# Nanobody design against a bacterial gamma-butyrobetaine hydroxylase-like N-terminal domain-containing protein

Target: MPTPTELNLHRQTRVLEIAFDDGSHFNLPCELLRVYSPSAEVQGHGPGERVLQVGKEDVNIERIEPVGHYAVCLHFDDEHNTGIYSWDYLYRLGTNQEAMWQEYLAELEKAGHKRRAMDS

Starting nanobody, numbered sequentially: QLQLVESGGGLVQAGGSLRLSCTASGFLGNVGWFRQGPGKEREFVASIHWKNDIKYYADSVKGRFTISRDNAKNTLYLQMNSLKSEDTAVYYCATSNTNTLVADSESDYAYWGKGTRVTVSS

The two are predicted to dock like this:
Amino acid sequence: MPTPTELNLHRQTRVLEIAFDDGSHFNLPCELLRVYSPSAEVQGHGPGERVLQVGKEDVNIERIEPVGHYAVCLHFDDEHNTGIYSWDYLYRLGTNQEAMWQEYLAELEKAGHKRRAMDS
Amino acid sequence: QLQLVESGGGLVQAGGSLRLSCTASGFLGNVGWFRQGPGKEREFVASIHWKNDIKYYADSVKGRFTISRDNAKNTLYLQMNSLKSEDTAVYYCATSNTNTLVADSESDYAYWGKGTRVTVSS
């Protein structure tokens, strides 16, 4: 299992950058992290029960709290702080980022929700 | 009482390199470097988490500066490469009394060294 070596929080672009000791390097948008939070509020009671998160285009991470040696708690500025992101989960988010983002966009469209335009 | 002592500052030409050291007398939480340039407020440079070695860099130094530590020697290092005149500052070593990652605010740090001066000439 790759071990994290570097974090960088880009508050202006709302991106969490993570480097791992296997040379992997990911830029994870705060919105992606928020809408795929591993918290029970978002994931529900098991696989396929994820609750669609809307209106999270502008969220930022305020604080990153280590949880043991295996995870972090991400504290978002919309007061969501119940997600415990294992390094393994963050690695999988990074490697599957594009597919998961497209799935989220499809879920929004099916539910009749439209993302707001964002300043970049 | 926790004491932090910086060393390694000096005069260097642009494009050159310096390595700063900070020796502490005890355990460190997050450990980091700040700097204060002429007429400027003190700003974050880089930090490393004492237990998990996760590093964080200010955008202005990323790719040029490398933070590292040697726990057996209670020593923090800042390797500064590709130095620019904008890097001219007094560099301070600091240690945090909080358990958070991306500790980039002065308020995250409780103990401070007296600083070492780095001057980058063109």

All structures and outcomes here are computed predictions, not assay results.

## CDR3 and the strand pairing

The predicted verdict on the first trial, binder mutation Glu106Pro, is improved binding. Neither residue holds a steady contact with the target, but binder Val102 now rests against target Leu7. Proline may stiffen the loop, though the contacts do not establish this. The mutation is kept.

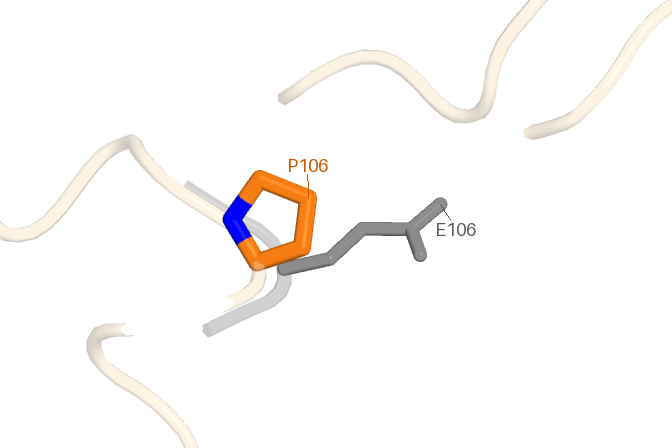
Glu106Pro, with the old side chain gray and the new one orange; target residues, blue in close-ups, are too distant to appear. Each close-up shows one of several predicted models, with close polar atoms joined by dashes; a bond that most other predictions lack is treated as absent in the text.

For the Asp53Thr, Ile54Leu and Tyr56His variant, modelled binding deteriorates. Leu54 keeps target Pro4, Glu6 and Trp87 but trades Leu7 for Thr5, which position 53 still only grazes. His56 adds hydrogen bonds to target Asn8 and the Leu7 backbone, while binder Val102 loses target Leu9 and Ile64. The lost hydrophobic packing may outweigh the new bonds, and the mutations are dropped.

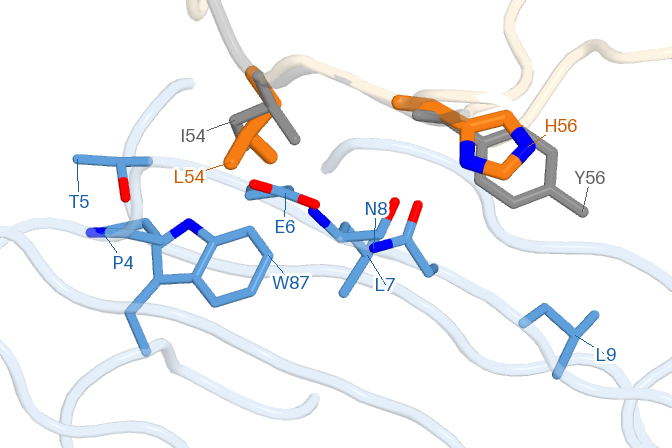
Ile54Leu and Tyr56His beside target Pro4 through Leu9 and Trp87.

If Val31Ala, Lys51Ser, Asp53Gly and Lys55Arg are made, the nanobody is expected to bind better. Arg55 preserves the strand-like backbone pairing with target Thr5 and Leu7. Ser51 and Gly53 brush target His69 and Thr5, respectively, and Ala31 has no steady partner. Binder Asn99 gains a backbone hydrogen bond to target Arg63, while binder Val102 leaves target Leu7. All four carry forward, with no way to divide the credit.

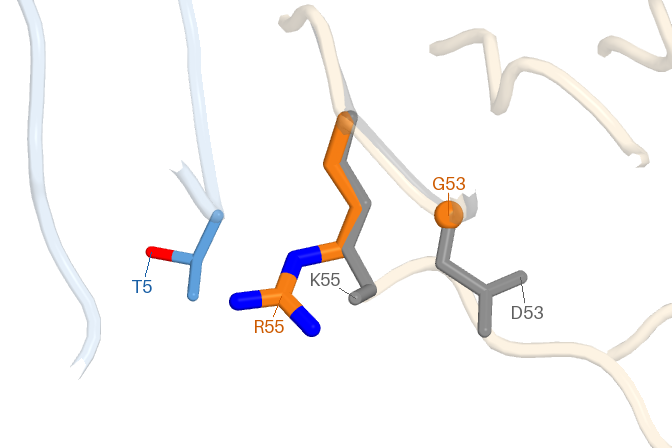
Lys55Arg and Asp53Gly near target Thr5.

## Target Arg63 and the periphery

With Thr100Arg, Ala103Leu and Asp108Glu, the modelled interface is better than that of the best design so far. Arg100 lies against target Arg63 as threonine does, but brings like charges together and gives up a hydrogen bond to the target Ile64 backbone. Binder Asn99 also loses its new bond, and positions 103 and 108 make no lasting contact. The contacts do not explain the gain. All three are kept.

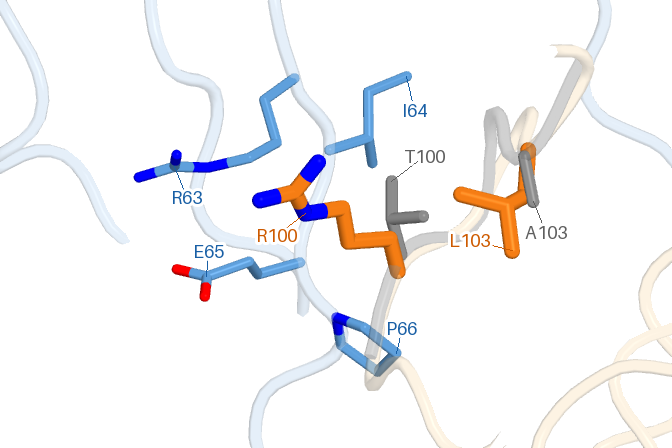
Thr100Arg and Ala103Leu with target Arg63 through Pro66.

The Asn30Val and Thr98Leu variant gives a predicted affinity gain. Neither position engages the target before or after, and binder Leu101 loses its contact with target Leu7. The more hydrophobic side chains may act indirectly, by shaping the binder's loops. Both carry forward.

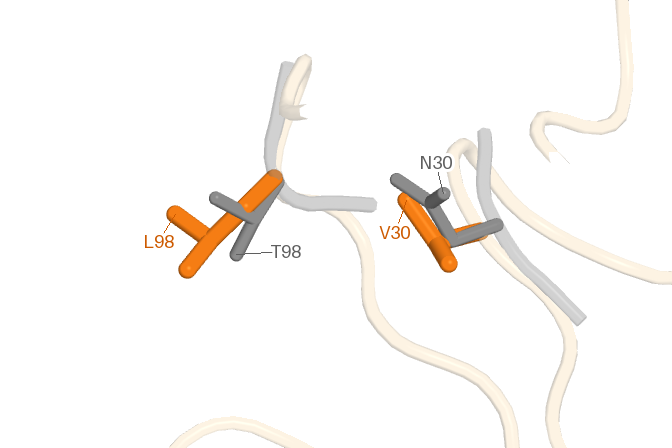
Asn30Val and Thr98Leu, with no target residue near enough to draw.

The computed consequence of Arg100Lys for complex formation is a loss. Lysine still leans on target Arg63, without the close approach of like charges, and binder Leu101 regains target Leu7. Both changes look favorable, so the cause is unclear, although arginine's flat guanidinium group may stack better against another arginine. Arg100 stays.

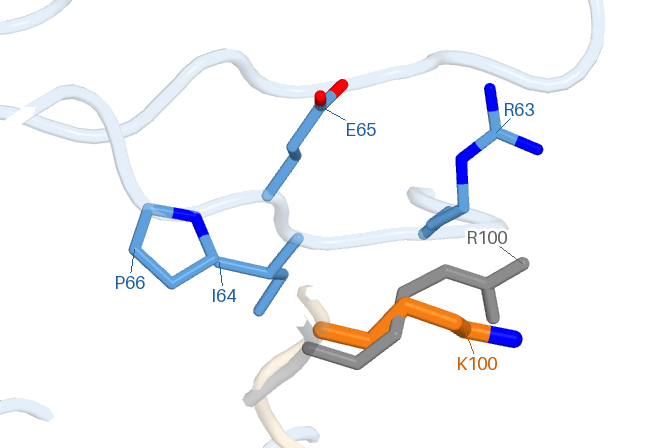
Arg100Lys opposite target Arg63 through Pro66.

## The hydrophobic patches and the Arg11 salt bridge

The predicted verdict on Gly53Ile, Ile54Thr and Asp104Lys is greatly reduced binding. The variant cannot be placed reliably, so its contacts are unknown. Threonine offers less hydrophobic surface to target Pro4, Leu7 and Trp87, and lysine reverses the charge that pairs with target Arg11. Either could matter, as could the added bulk at 53. None is kept.

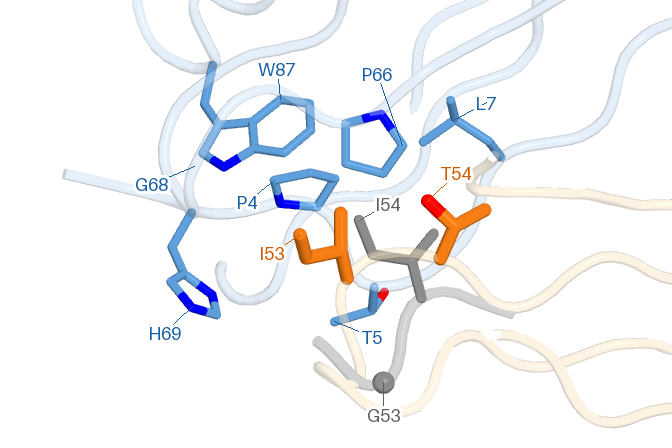
Ile54Thr and Gly53Ile laid onto the earlier pose, near target Pro4, Thr5, Leu7, His69 and Trp87.

For the Arg55Ile, Arg100Gln, Val102Ile and Asp104Tyr variant, predicted binding deteriorates sharply. Ile55 keeps the backbone pairing and Gln100 still meets target Arg63. Ile102 exchanges target Ile64 for Asn8, and Tyr104 touches target Arg11 but cannot form aspartate's salt bridge. That lost charge pair is one plausible cause, and the set is discarded.

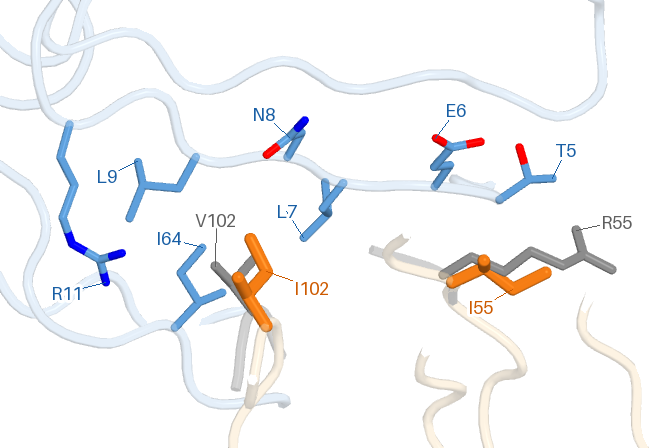
Val102Ile and Arg55Ile with target Thr5 through Leu9, Arg11 and Ile64.

If Gly29Pro, His49Tyr and Asn52Thr are made, the nanobody is expected to bind about equally well. Tyr49 replaces one ring with another against target Pro66, Thr52 gives up faint contacts with target Pro66 and His69, and position 29 remains unengaged. Binder Asp59 gains a hydrogen bond to target His10, perhaps offsetting binder Val102's loss of target Leu7. The mutations are not adopted.

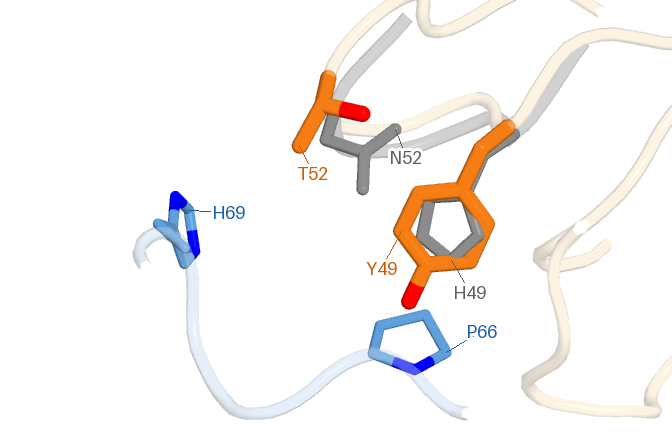
His49Tyr and Asn52Thr near target Pro66 and His69.

With Gly53Ser, Ile54Trp, Arg55Leu and Asn99Phe, the modelled interface is far worse than that of the best design so far. No dependable binding arrangement emerges. Large rings may not fit where Ile54 meets target Trp87 or where Asn99 meets target Pro66, but no single mutation can be blamed. All are dropped.

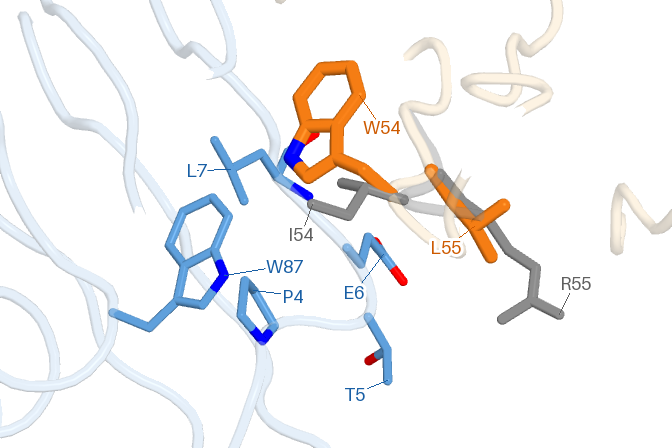
Ile54Trp and Arg55Leu laid onto the earlier pose, with target Pro4 through Leu7 and Trp87.

The His49Phe, Tyr56Leu and Asn99Met variant gives a large predicted affinity loss. The original residues touch target Pro66 (His49 and Asn99) and target Asn8 (Tyr56), while the replacements cannot be located with confidence. Each mutation changes shape and removes a polar group, suggesting that hydrophobicity alone is not enough here. The variant is set aside.

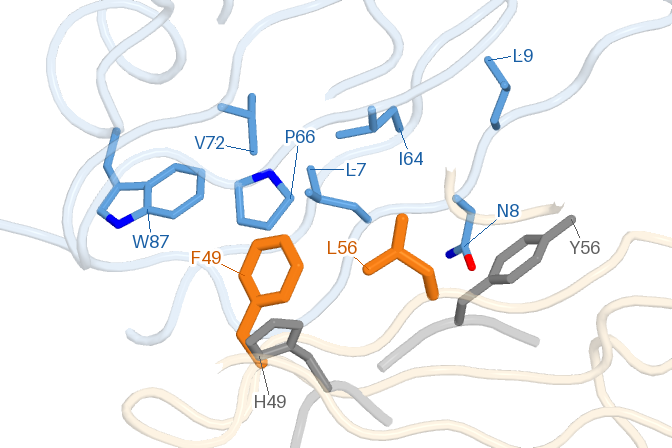
Tyr56Leu and His49Phe with target residues including Leu7, Asn8, Ile64 and Pro66.

The computed consequence of Asn52Thr and Arg100Pro is a large loss in binding. Thr52 grazes target His69 and Pro100 still touches target Arg63, but binder Asn99 and Val102 lose target Pro66 and Leu7, respectively. New hydrogen bonds to target His10 and Arg11 do not compensate. Since Asn52Thr is tolerated in other combinations, proline distorting the loop is the likelier cause. Neither is kept.

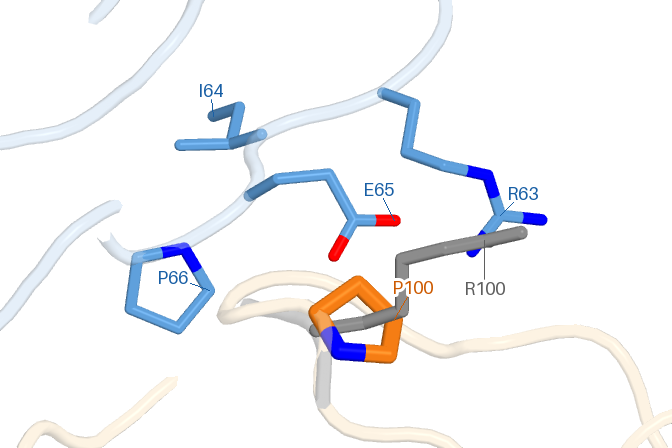
Arg100Pro beside target Arg63 through Pro66.

The predicted verdict on Arg55Lys, Leu101Pro and Asp104Gln is much weaker binding, with no trustworthy placement. Leu101 pairs its backbone with target Ile64 and nestles against target Ile64 and Pro66. Proline lacks the amide hydrogen such pairing can need, and Gln104 lacks the charge for target Arg11. Either seems a likelier cause than restoring Lys55. All three are dropped.

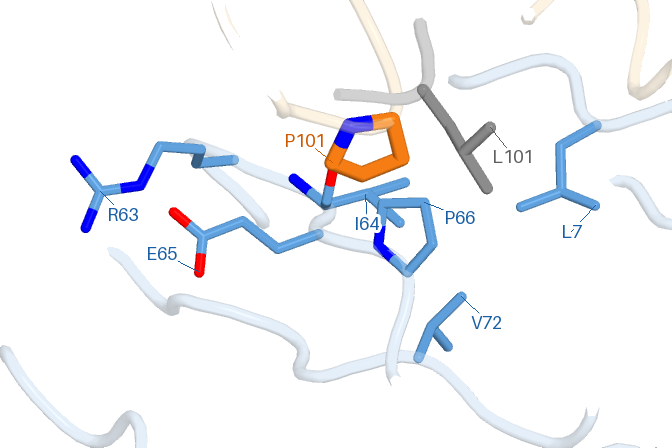
Leu101Pro laid onto the earlier pose, with target Leu7, Arg63 through Pro66 and Val72.

## CDR2 and the rim

For the Ser51Asn and Ile54Thr variant, predicted binding deteriorates greatly. Thr54 retains target Glu6 and Leu7 but no longer reaches target Pro4 or Trp87. Asn51 loses the light touch on target His69, and binder His49 leaves target Pro66. A smaller, polar residue at 54 probably covers the hydrophobic patch poorly, though its effect is not isolated. The pair is rejected.

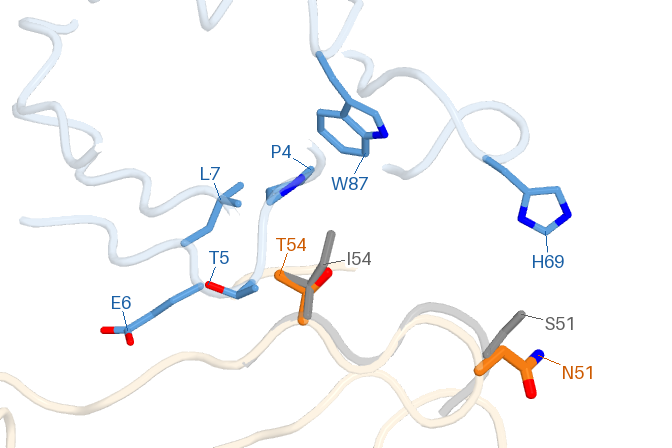
Ile54Thr and Ser51Asn with target Pro4 through Leu7, His69 and Trp87.

If Tyr56Leu is made alone, the nanobody is expected to bind less well. Leucine still contacts target Asn8, but binder Val102 loses target Ile64, as it does in the variant containing His56. Tyrosine may help support that packing, and it stays.

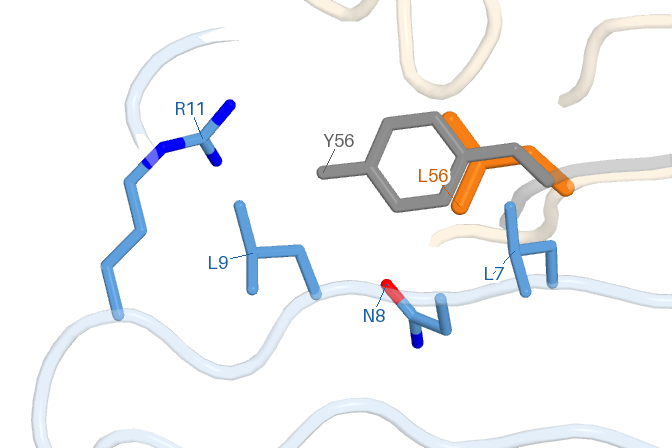
Tyr56Leu beside target Leu7, Asn8, Leu9 and Arg11.

With Asn52Thr, Ser105Asp and Ala110Asp, the modelled interface is about equal to that of the best design so far. Position 52 exchanges faint contacts with target Pro66 and His69 for firmer packing on His69. Positions 105 and 110 have no steady partners, which may be why added charge is tolerated. Nothing carries forward.

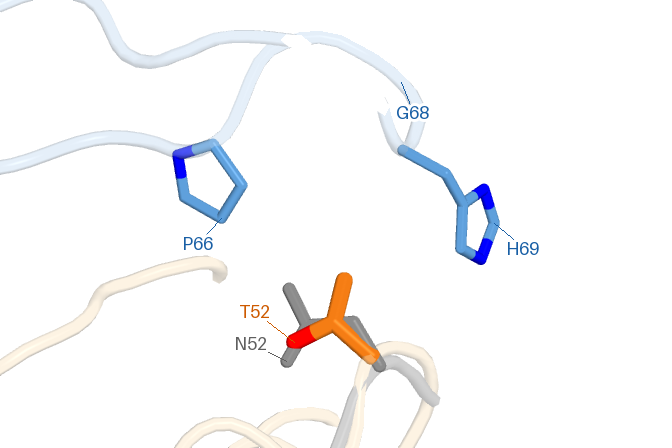
Asn52Thr near target Pro66, Gly68 and His69.

The Ser51His, Asn52Ser, Arg100His and Asp104Asn variant gives a large predicted affinity loss. His51 gains packing and a hydrogen bond with target His69, Ser52 falls out of contact, and His100 stays against target Arg63. Asn104 resembles aspartate in shape but is neutral, and loses target Arg11 entirely. The missing salt bridge and the removal of Arg100 may both contribute. None is retained.

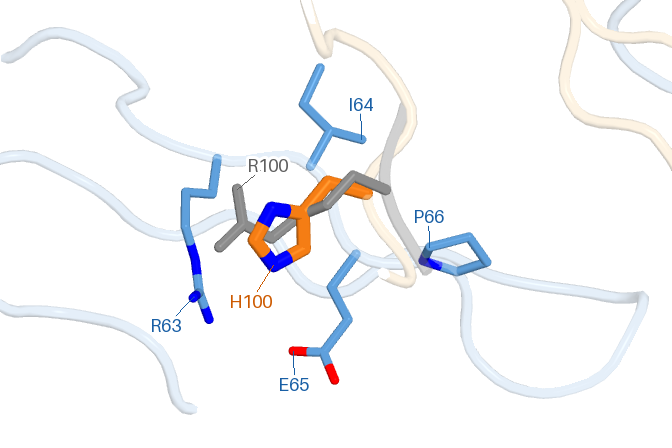
Arg100His opposite target Arg63 through Pro66.

Pro106Glu makes essentially no computed difference to complex formation. Neither residue has a steady target contact. This reverses the first trial, so proline's early benefit appears to depend on the surrounding sequence. Pro106 stays.

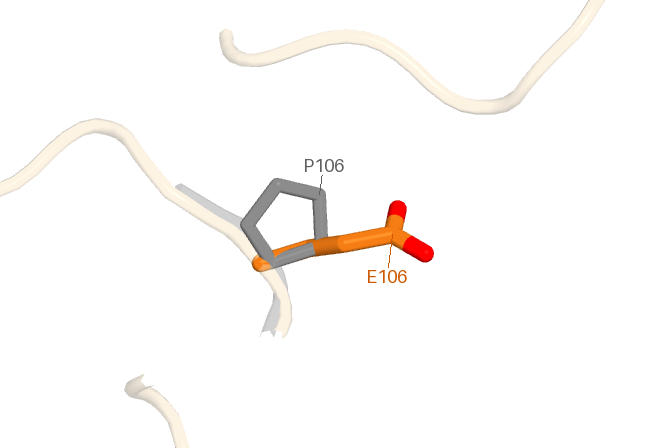
Pro106Glu, with no target residue close enough to show.

## The whole interface

The best design overall comes from the fifth trial and is predicted to bind far better than the start, with a confidently modelled interface. It carries Asn30Val, Val31Ala, Lys51Ser, Asp53Gly, Lys55Arg, Thr98Leu, Thr100Arg, Ala103Leu, Glu106Pro and Asp108Glu.

Final nanobody: QLQLVESGGGLVQAGGSLRLSCTASGFLGVAGWFRQGPGKEREFVASIHWSNGIRYYADSVKGRFTISRDNAKNTLYLQMNSLKSEDTAVYYCATSNLNRLVLDSPSEYAYWGKGTRVTVSS

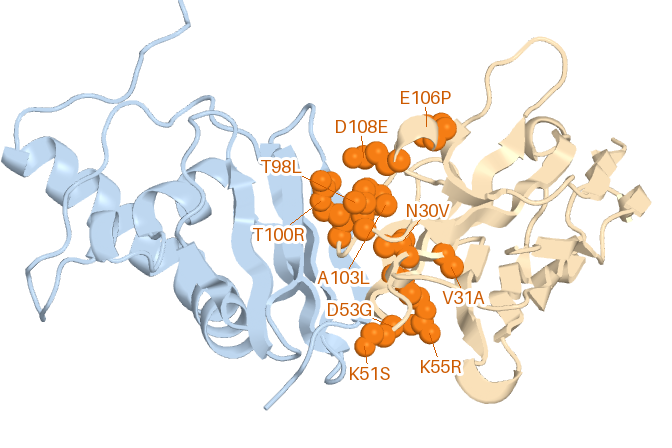
The final complex, with the target pale blue, the binder pale orange and side chains that differ from the start as orange spheres.

The predictions favor a binder that pairs backbones with two target strands, through position 55 at target Thr5 and Leu7, and through Leu101 at target Ile64. Medium-sized aliphatic side chains cover the hydrophobic surface: Ile54 on target Pro4, Leu7 and Trp87, Leu101 on target Ile64 and Pro66, and Val102 on target Leu7, Leu9 and Ile64.

Around these, they favor aspartate at 104 for target Arg11, tyrosine at 56 for target Asn8 and, despite the like charge, arginine at 100 for target Arg63. Binder His49 and Asn99 flank target Pro66. Binder Tyr57 contacts target Glu6 and Asn8, and binder Lys62 forms salt bridges with target Glu6 and Glu17, though no trial tests either position.

The predicted gains come from variants that leave Ile54, Tyr56, Leu101, Val102 and Asp104 intact, often with mutations away from the target. The changes to avoid, mostly judged from combined mutations, are a polar or bulky residue at 54, proline at 100 or 101, replacement of Tyr56 or Arg100, and loss of the negative charge at 104.